Minibinder design against a Geobacteraceae cytochrome P460 domain-containing protein

Target sequence: MKKAVSILTIATLCGAAGAAYAAEQGSLPRNYEKWEKSKARIITDKKSMFYGIHYIYVNKKAMPTYKNGGANYPAGSRFVAVNYSIKEEGGKQVPGKKTMIVVMQRDKKQPETGGWRFVGFTPDGKPSGLDGKRDCFGCHEKDAKERGFVLSRYADFK

Starting binder: SEEADEGASPEERAFHRQLRRELREAQPFYRELQRRAKKVPEAKPVLEKLQALVRKARSKDPPELRDVQKATAFLSMFDARLEDEEEALAKKQ

Modelled complex:
Amino acid sequence: MKKAVSILTIATLCGAAGAAYAAEQGSLPRNYEKWEKSKARIITDKKSMFYGIHYIYVNKKAMPTYKNGGANYPAGSRFVAVNYSIKEEGGKQVPGKKTMIVVMQRDKKQPETGGWRFVGFTPDGKPSGLDGKRDCFGCHEKDAKERGFVLSRYADFK
Amino acid sequence: SEEADEGASPEERAFHRQLRRELREAQPFYRELQRRAKKVPEAKPVLEKLQALVRKARSKDPPELRDVQKATAFLSMFDARLEDEEEALAKKQ
């Protein structure tokens, strides 16, 4: 028996209004999967929307600043975080299904989020309604202000 | 609401109707997820977050686009997480 119908199929937004909203929020980079990819990191707080296994992708524009631990990211810098649920196989935790994608894009027009735009996507690339200020930036501001608000560290990236 | 629809263009009214339809059409899936989640204690904190998001999306008429998007994205995310936790629980039995 098939699983319950995917809500994403049913939840297709009205064309013109949905497209305008998606354009305003930015888009998922088409080729991010070819960028430099981190090792897996597990977030274990079960109350968090970010609970799961994460991978970080870093584009070419961001990489020099990221490697140096600097704070002054150039225009065009992007990070993509891909989150998976946690599956147990053979006593080990491995990635389950993809659950969320978040893009962090350099945007000096966003001072309330440190000069970054945070945009959330469903696994199939549709807008998820993520609010950068309310859902993302607090942790980035608290823990990464000295690194240009980038939480992940290149030392842990390999 | 009647007030939002009264001042809206035909295109805006159609958009409002689509948002309402999305929430209505999500209800059977949401009910099924809640039913499944009762059997998985580890899912309770995330279920509570999902329930709060659904309540928020339903708190206004017409619903706000970002609220609808977030609720529907969480339904899909919760389904994926719930499936993996159900499999883990089944392996312990």

All structures and outcomes here were computed from predictions of the binding interface, and none was measured.

Design 1. Binder Arg66 was mutated to Trp and Glu87 to Tyr, both in helix 3. Arg66 had hydrogen-bonded to target Tyr21 and the Leu130 backbone, and Glu87 had formed a salt bridge with target Lys87. Per the model, the pair probably impaired recognition of the target, so the starting binder remained the incumbent. No reliable pose emerged; losing either charged side chain could have been responsible.

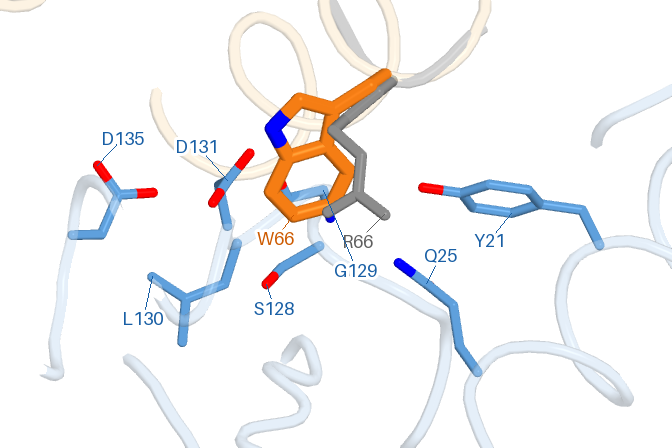
Arg66 to Trp, overlaid on the earlier pose near target Tyr21 and Leu130, with the old side chain gray, the new one orange and target residues blue. Each close-up shows one of several predicted models, with close polar atoms joined by dashes; a bond that most other predictions lack is treated as absent in the text.

Design 2. Binder Phe29 (helix 1) and Thr72 (helix 3), both resting against target Ile7, were mutated to Met. The model said the interface was about as strong as before, and the incumbent stayed. Neither methionine held a steady target contact, suggesting that the original contacts were dispensable.

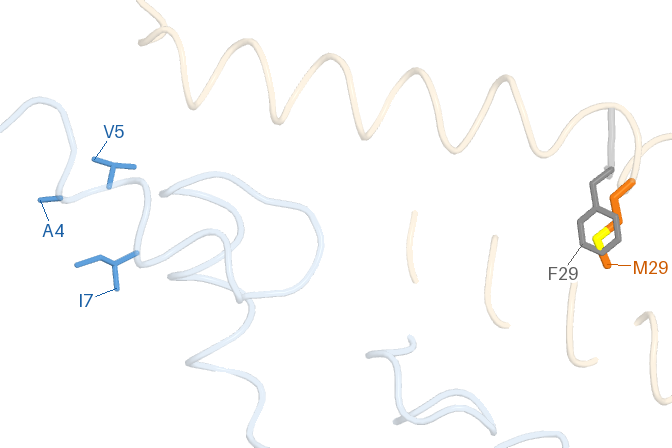
Phe29 to Met, near target Val5 and Ile7.

Design 3. In binder helix 3, Gln69 had hydrogen-bonded to target Tyr21, while Lys70 had met target Ser128 and Gly129 and formed a salt bridge with Asp135. Gln69 to Val with Lys70 to Tyr: predicted binding improved greatly, making this the incumbent. Val69 touched target Leu8 and Ser128. Tyr70 kept the backbone hydrogen bond to target Ser128, lay against Gly129 and Leu130, and hydrogen-bonded to Asp135. A ring with a polar tip may have suited this loop, though neither mutation was tested alone.

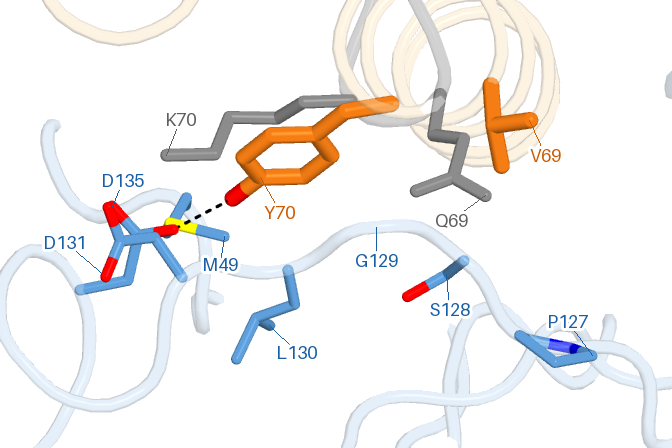
Lys70 to Tyr and Gln69 to Val, near target Ser128, Leu130 and Asp135.

Design 4. Binder Pro28, in helix 1 without steady target contact, was mutated to Ala, and Tyr70, against target Gly129, Leu130 and Asp135, to His. Per the model, recognition probably improved, and both mutations were kept. His70 hydrogen-bonded to target Asp135 and the Gly129 backbone, while binder Phe74 gained contact with target Met100 and Leu130. The smaller ring may have let helix 3 settle closer, or removing proline may have steadied helix 1.

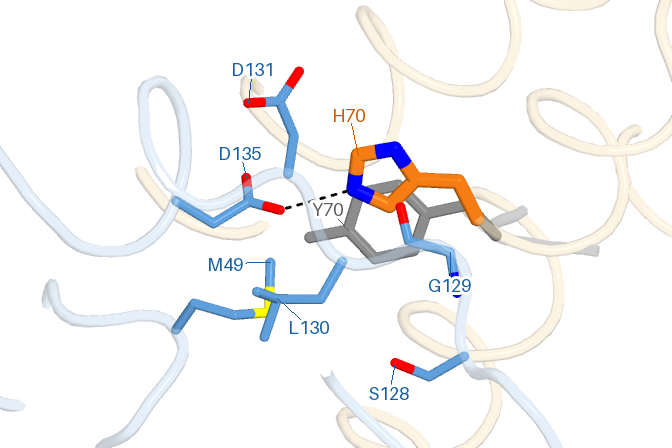
Tyr70 to His, near target Gly129 and Asp135.

Design 5. Binder Gln18 (helix 1), touching target Leu13, was mutated to Ser, and Phe74 (helix 3), nestled among target Met49, Met100, Leu130 and Asp135, to Val. The model said this weakened the interface, and both were dropped. Ser18 kept its contact, but Val74 only grazed the methionines, and binder His70 lost its bonds to target Gly129 and Asp135. Valine was probably too small for this largely hydrophobic patch.

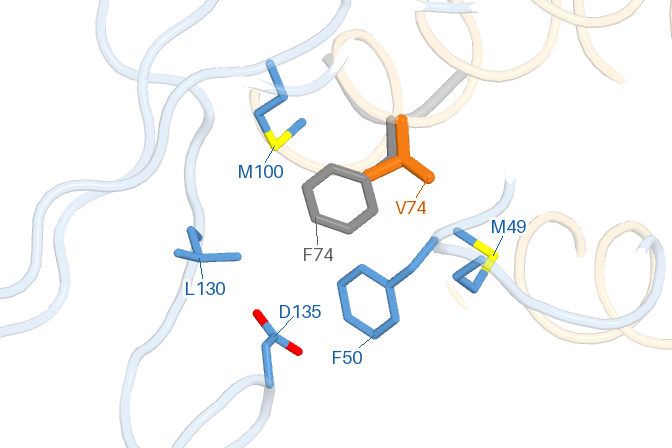
Phe74 to Val, near target Met49, Met100 and Leu130.

Design 6. Binder Glu25 (helix 1) had brushed target Val5 and Thr9, and Glu42 (helix 2) had touched target Lys46. Glu25 to Arg with Glu42 to Asp: predicted binding held steady, and the incumbent stayed. Arg25 remained marginal, while Asp42 preserved both charge and contact, which likely explained the tolerance.

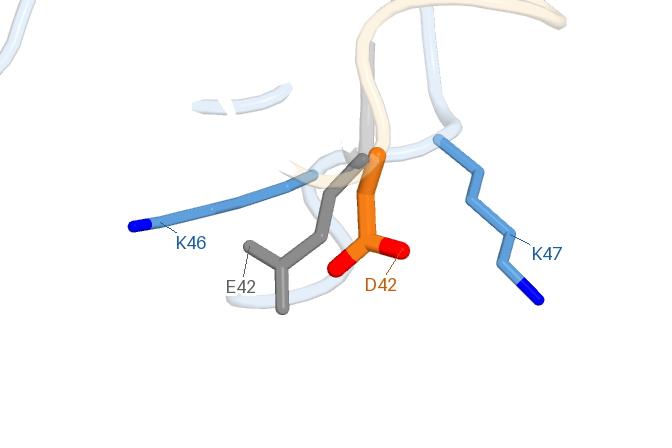
Glu42 to Asp, near target Lys46 and Lys47.

Design 7. Binder Glu22 (helix 1), against target Thr9, and Glu42, against target Lys46, were both mutated to Asp. Per the model, recognition probably stayed intact; neither was kept. Asp22 touched target Ile10 and hydrogen-bonded to Thr12 and the Ala11 backbone, while Asp42 added target Lys47. These extra contacts brought no evident benefit.

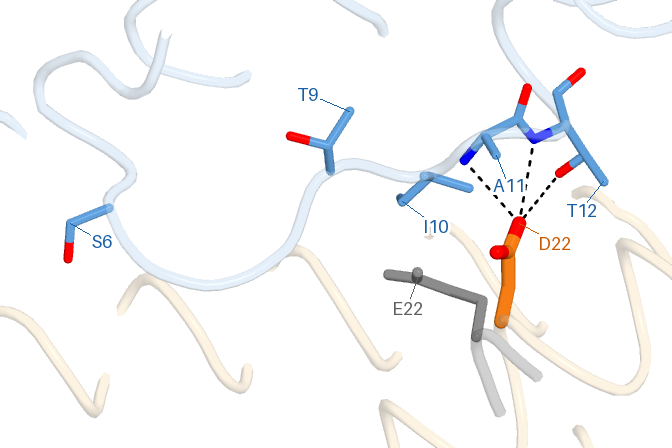
Glu22 to Asp, near target Ile10, Ala11 and Thr12.

Design 8. Binder Gln18, beside target Leu13, was mutated to Arg, and His70, bonded to target Gly129 and Asp135, back to Tyr. The model said the interface weakened sharply, and the incumbent stayed. Arg18 kept its contact. Tyr70 bonded to target Ser128 and Asp135, but binder Phe74 lost target Leu130 and Asp135. Together with design 4, this suggested that tyrosine hindered its neighbor's packing, although Arg18 may have contributed.

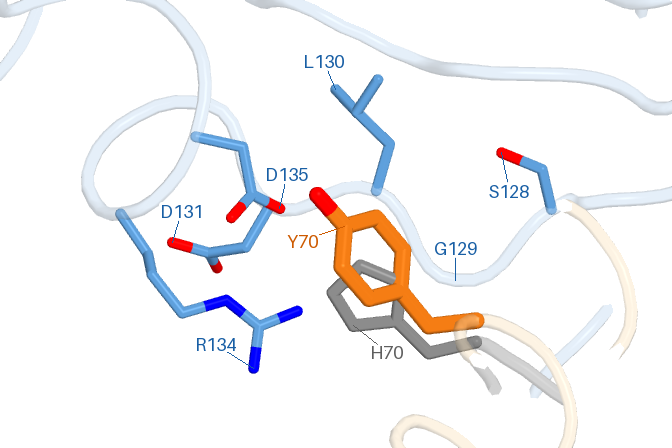
His70 to Tyr, near target Ser128, Leu130 and Asp135.

Design 9. Binder Leu19 (helix 1) had skimmed target Leu13, and Arg66 had leaned on target Tyr21. Leu19 to Thr with Arg66 to Phe: predicted binding deteriorated, and both were discarded. Thr19 had no steady contact. Phe66 spread across target Tyr21 and Gly129 through Asp131, but binder His70 lost its bond to target Gly129, and binder Met77 lost target Met49. As in design 1, an aromatic may have suited this partly acidic surface less than arginine.

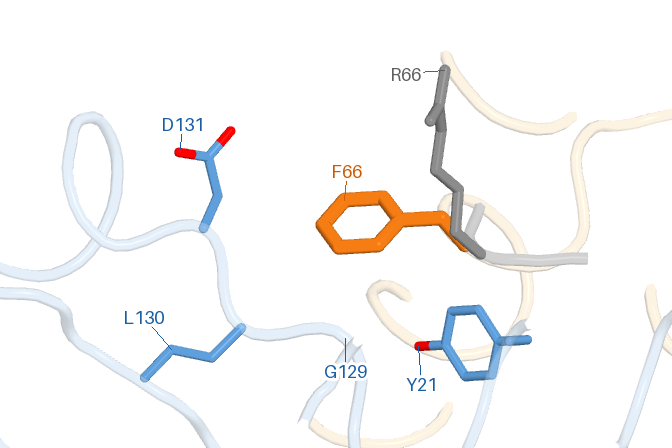
Arg66 to Phe, near target Tyr21 and Asp131.

Design 10. In binder helix 1, Phe15, against target Ala17, was mutated to Trp, and Glu25, grazing target Val5 and Thr9, to Lys. Per the model, recognition was probably unchanged, and the incumbent stayed. Trp15 added target Leu13 and Lys25 made no lasting contact, again suggesting that helix 1 contacts mattered little.

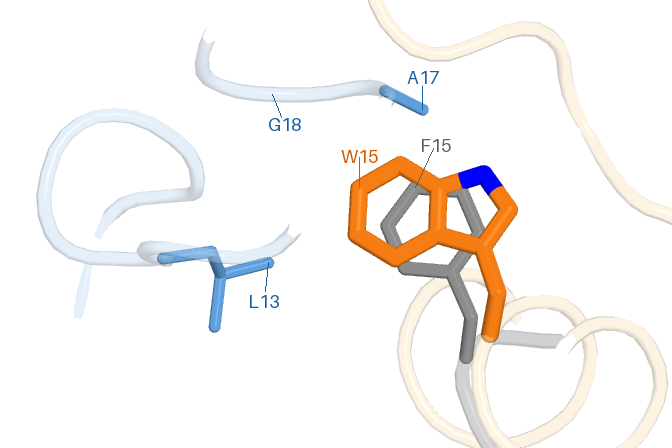
Phe15 to Trp, near target Leu13 and Ala17.

Design 11. Binder Val40, in a loop without steady target contact, was mutated to Phe, and Val69, against target Ser128, back to Gln. The model said this strengthened the interface, and it became the incumbent. Phe40 made no steady contact. Gln69 regained its hydrogen bond to target Tyr21, and binder Arg66 gained a salt bridge to target Glu24. These polar contacts were a plausible cause, though Phe40 could have acted indirectly.

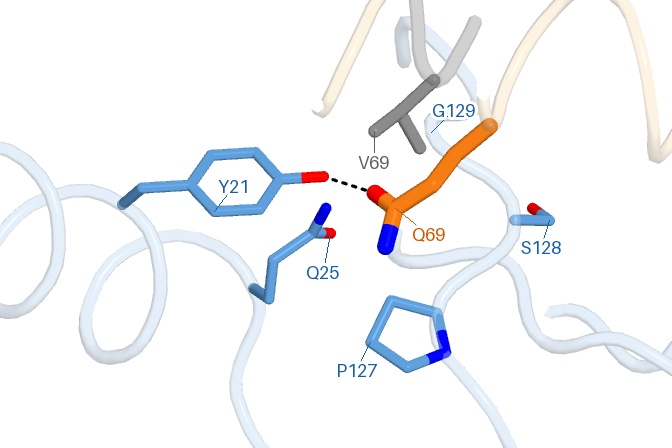
Val69 to Gln, near target Tyr21 and Ser128.

Design 12. Binder Leu50 (helix 2) had touched target Met49, and Glu83 (helix 3) had paired with target Lys97. Leu50 to Val with Glu83 to Asp: predicted binding held level, and neither was kept. Val50 scarcely reached the methionine, while Asp83 formed salt bridges with target Lys2 and Lys97. The changes may have been minor or offsetting.

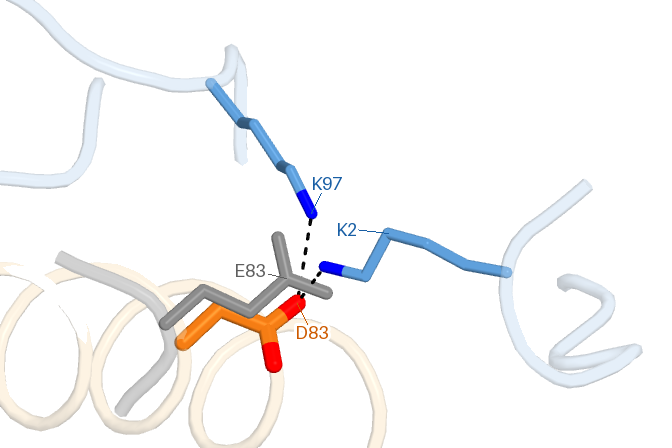
Glu83 to Asp, near target Lys2 and Lys97.

Design 13. In binder helix 3, Arg81 was mutated to Ala and Lys91 to Gly. Arg81 had hydrogen-bonded to the target Lys46 backbone and lain against Tyr51; Lys91 had brushed target Glu88. Per the model, recognition probably suffered severely, and the incumbent stayed. The binder could not be placed reliably. Losing arginine's reach seemed the likelier cause, though glycine can also loosen a helix.

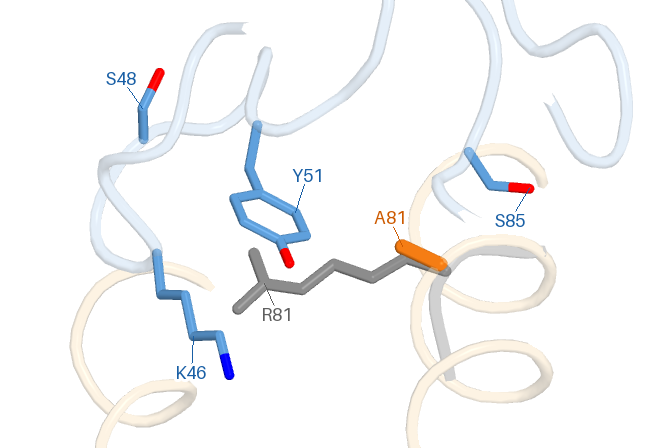
Arg81 to Ala, overlaid on the earlier pose near target Lys46 and Tyr51.

Design 14. Binder Ala73 (helix 3), against target Ser128, was mutated to Ile, and Phe74, on the target's methionine patch, to Asn. The model said the interface became much weaker, and both were dropped. Ile73 added target Met100 and Thr122, but Asn74 retained only target Met49. Echoing design 5, losing the large hydrophobic ring probably hurt, although crowding by isoleucine remained possible.

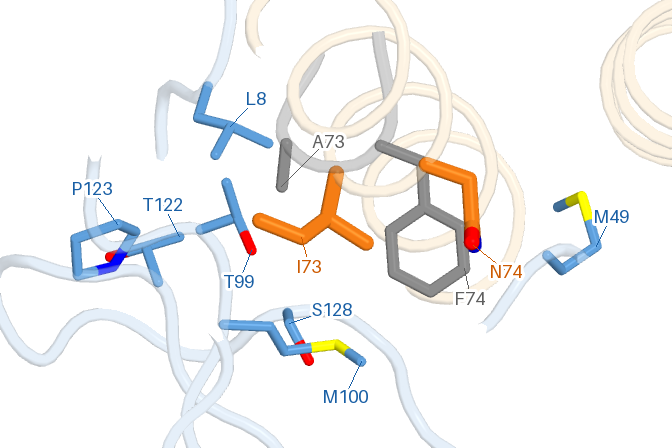
Ala73 to Ile and Phe74 to Asn, near target Met49, Met100 and Thr122.

Design 15. Binder His70 had hydrogen-bonded to target Ser128, Gly129 and Asp135, while Phe74 had covered the methionine patch. His70 to Arg with Phe74 to Pro: predicted binding deteriorated steeply, and the incumbent stayed. No dependable pose was found. Both aromatic rings were gone, and proline probably distorted helix 3.

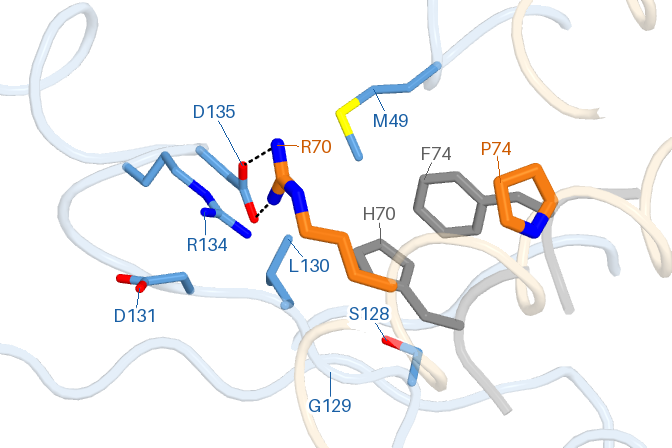
His70 to Arg and Phe74 to Pro, overlaid on the earlier pose near target Met49, Gly129 and Asp135.

Design 16. In binder helix 3, Ala80, touching target Lys97, was mutated to Leu, and Asp84, contacting target Ser85 through Lys87, to Ser. Per the model, recognition probably remained intact; neither was kept. Leu80 added target Thr99, and Ser84 preserved the hydrogen bond to target Ser85. That may have offset the loss of binder Glu87's salt bridge to target Lys87.

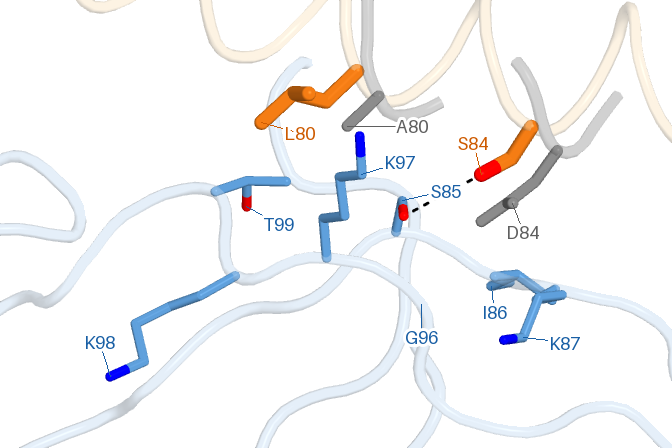
Asp84 to Ser and Ala80 to Leu, near target Ser85, Lys97 and Thr99.

Design 11 was the best overall, with a confidently modelled interface and far better predicted binding than the start. Its net mutations were Pro28 to Ala, Val40 to Phe and Lys70 to His.

Final binder: SEEADEGASPEERAFHRQLRRELREAQAFYRELQRRAKKFPEAKPVLEKLQALVRKARSKDPPELRDVQHATAFLSMFDARLEDEEEALAKKQ

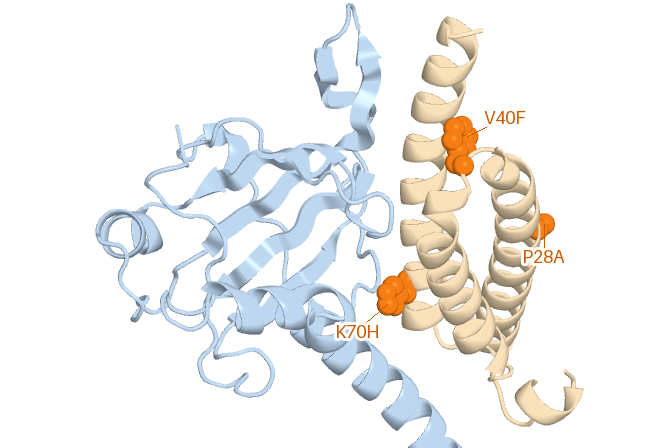
The final complex, with the target pale blue, the binder pale orange and side chains that differ from the start as orange spheres.

The predictions favored an interface carried by binder helix 3, although paired mutations left each residue's share uncertain. At position 70 they favored a compact, hydrogen-bonding histidine facing the target's Ser128 loop and Asp135. At 74 they favored a large hydrophobic ring against target Met49, Met100 and Leu130. Long polar side chains flanked this core: binder Arg66 reached target Glu24, binder Gln69 bonded to target Tyr21, and binder Arg81 met target Lys46 and Tyr51.

Several helix 1 changes, Asp for Glu at 42 and 83, and the pair at 80 and 84 were tolerated without predicted gain. The predictions argued against aromatics at 66, replacing His70 with Tyr or Arg, small, polar or helix-breaking residues at 74, and trimming Arg81.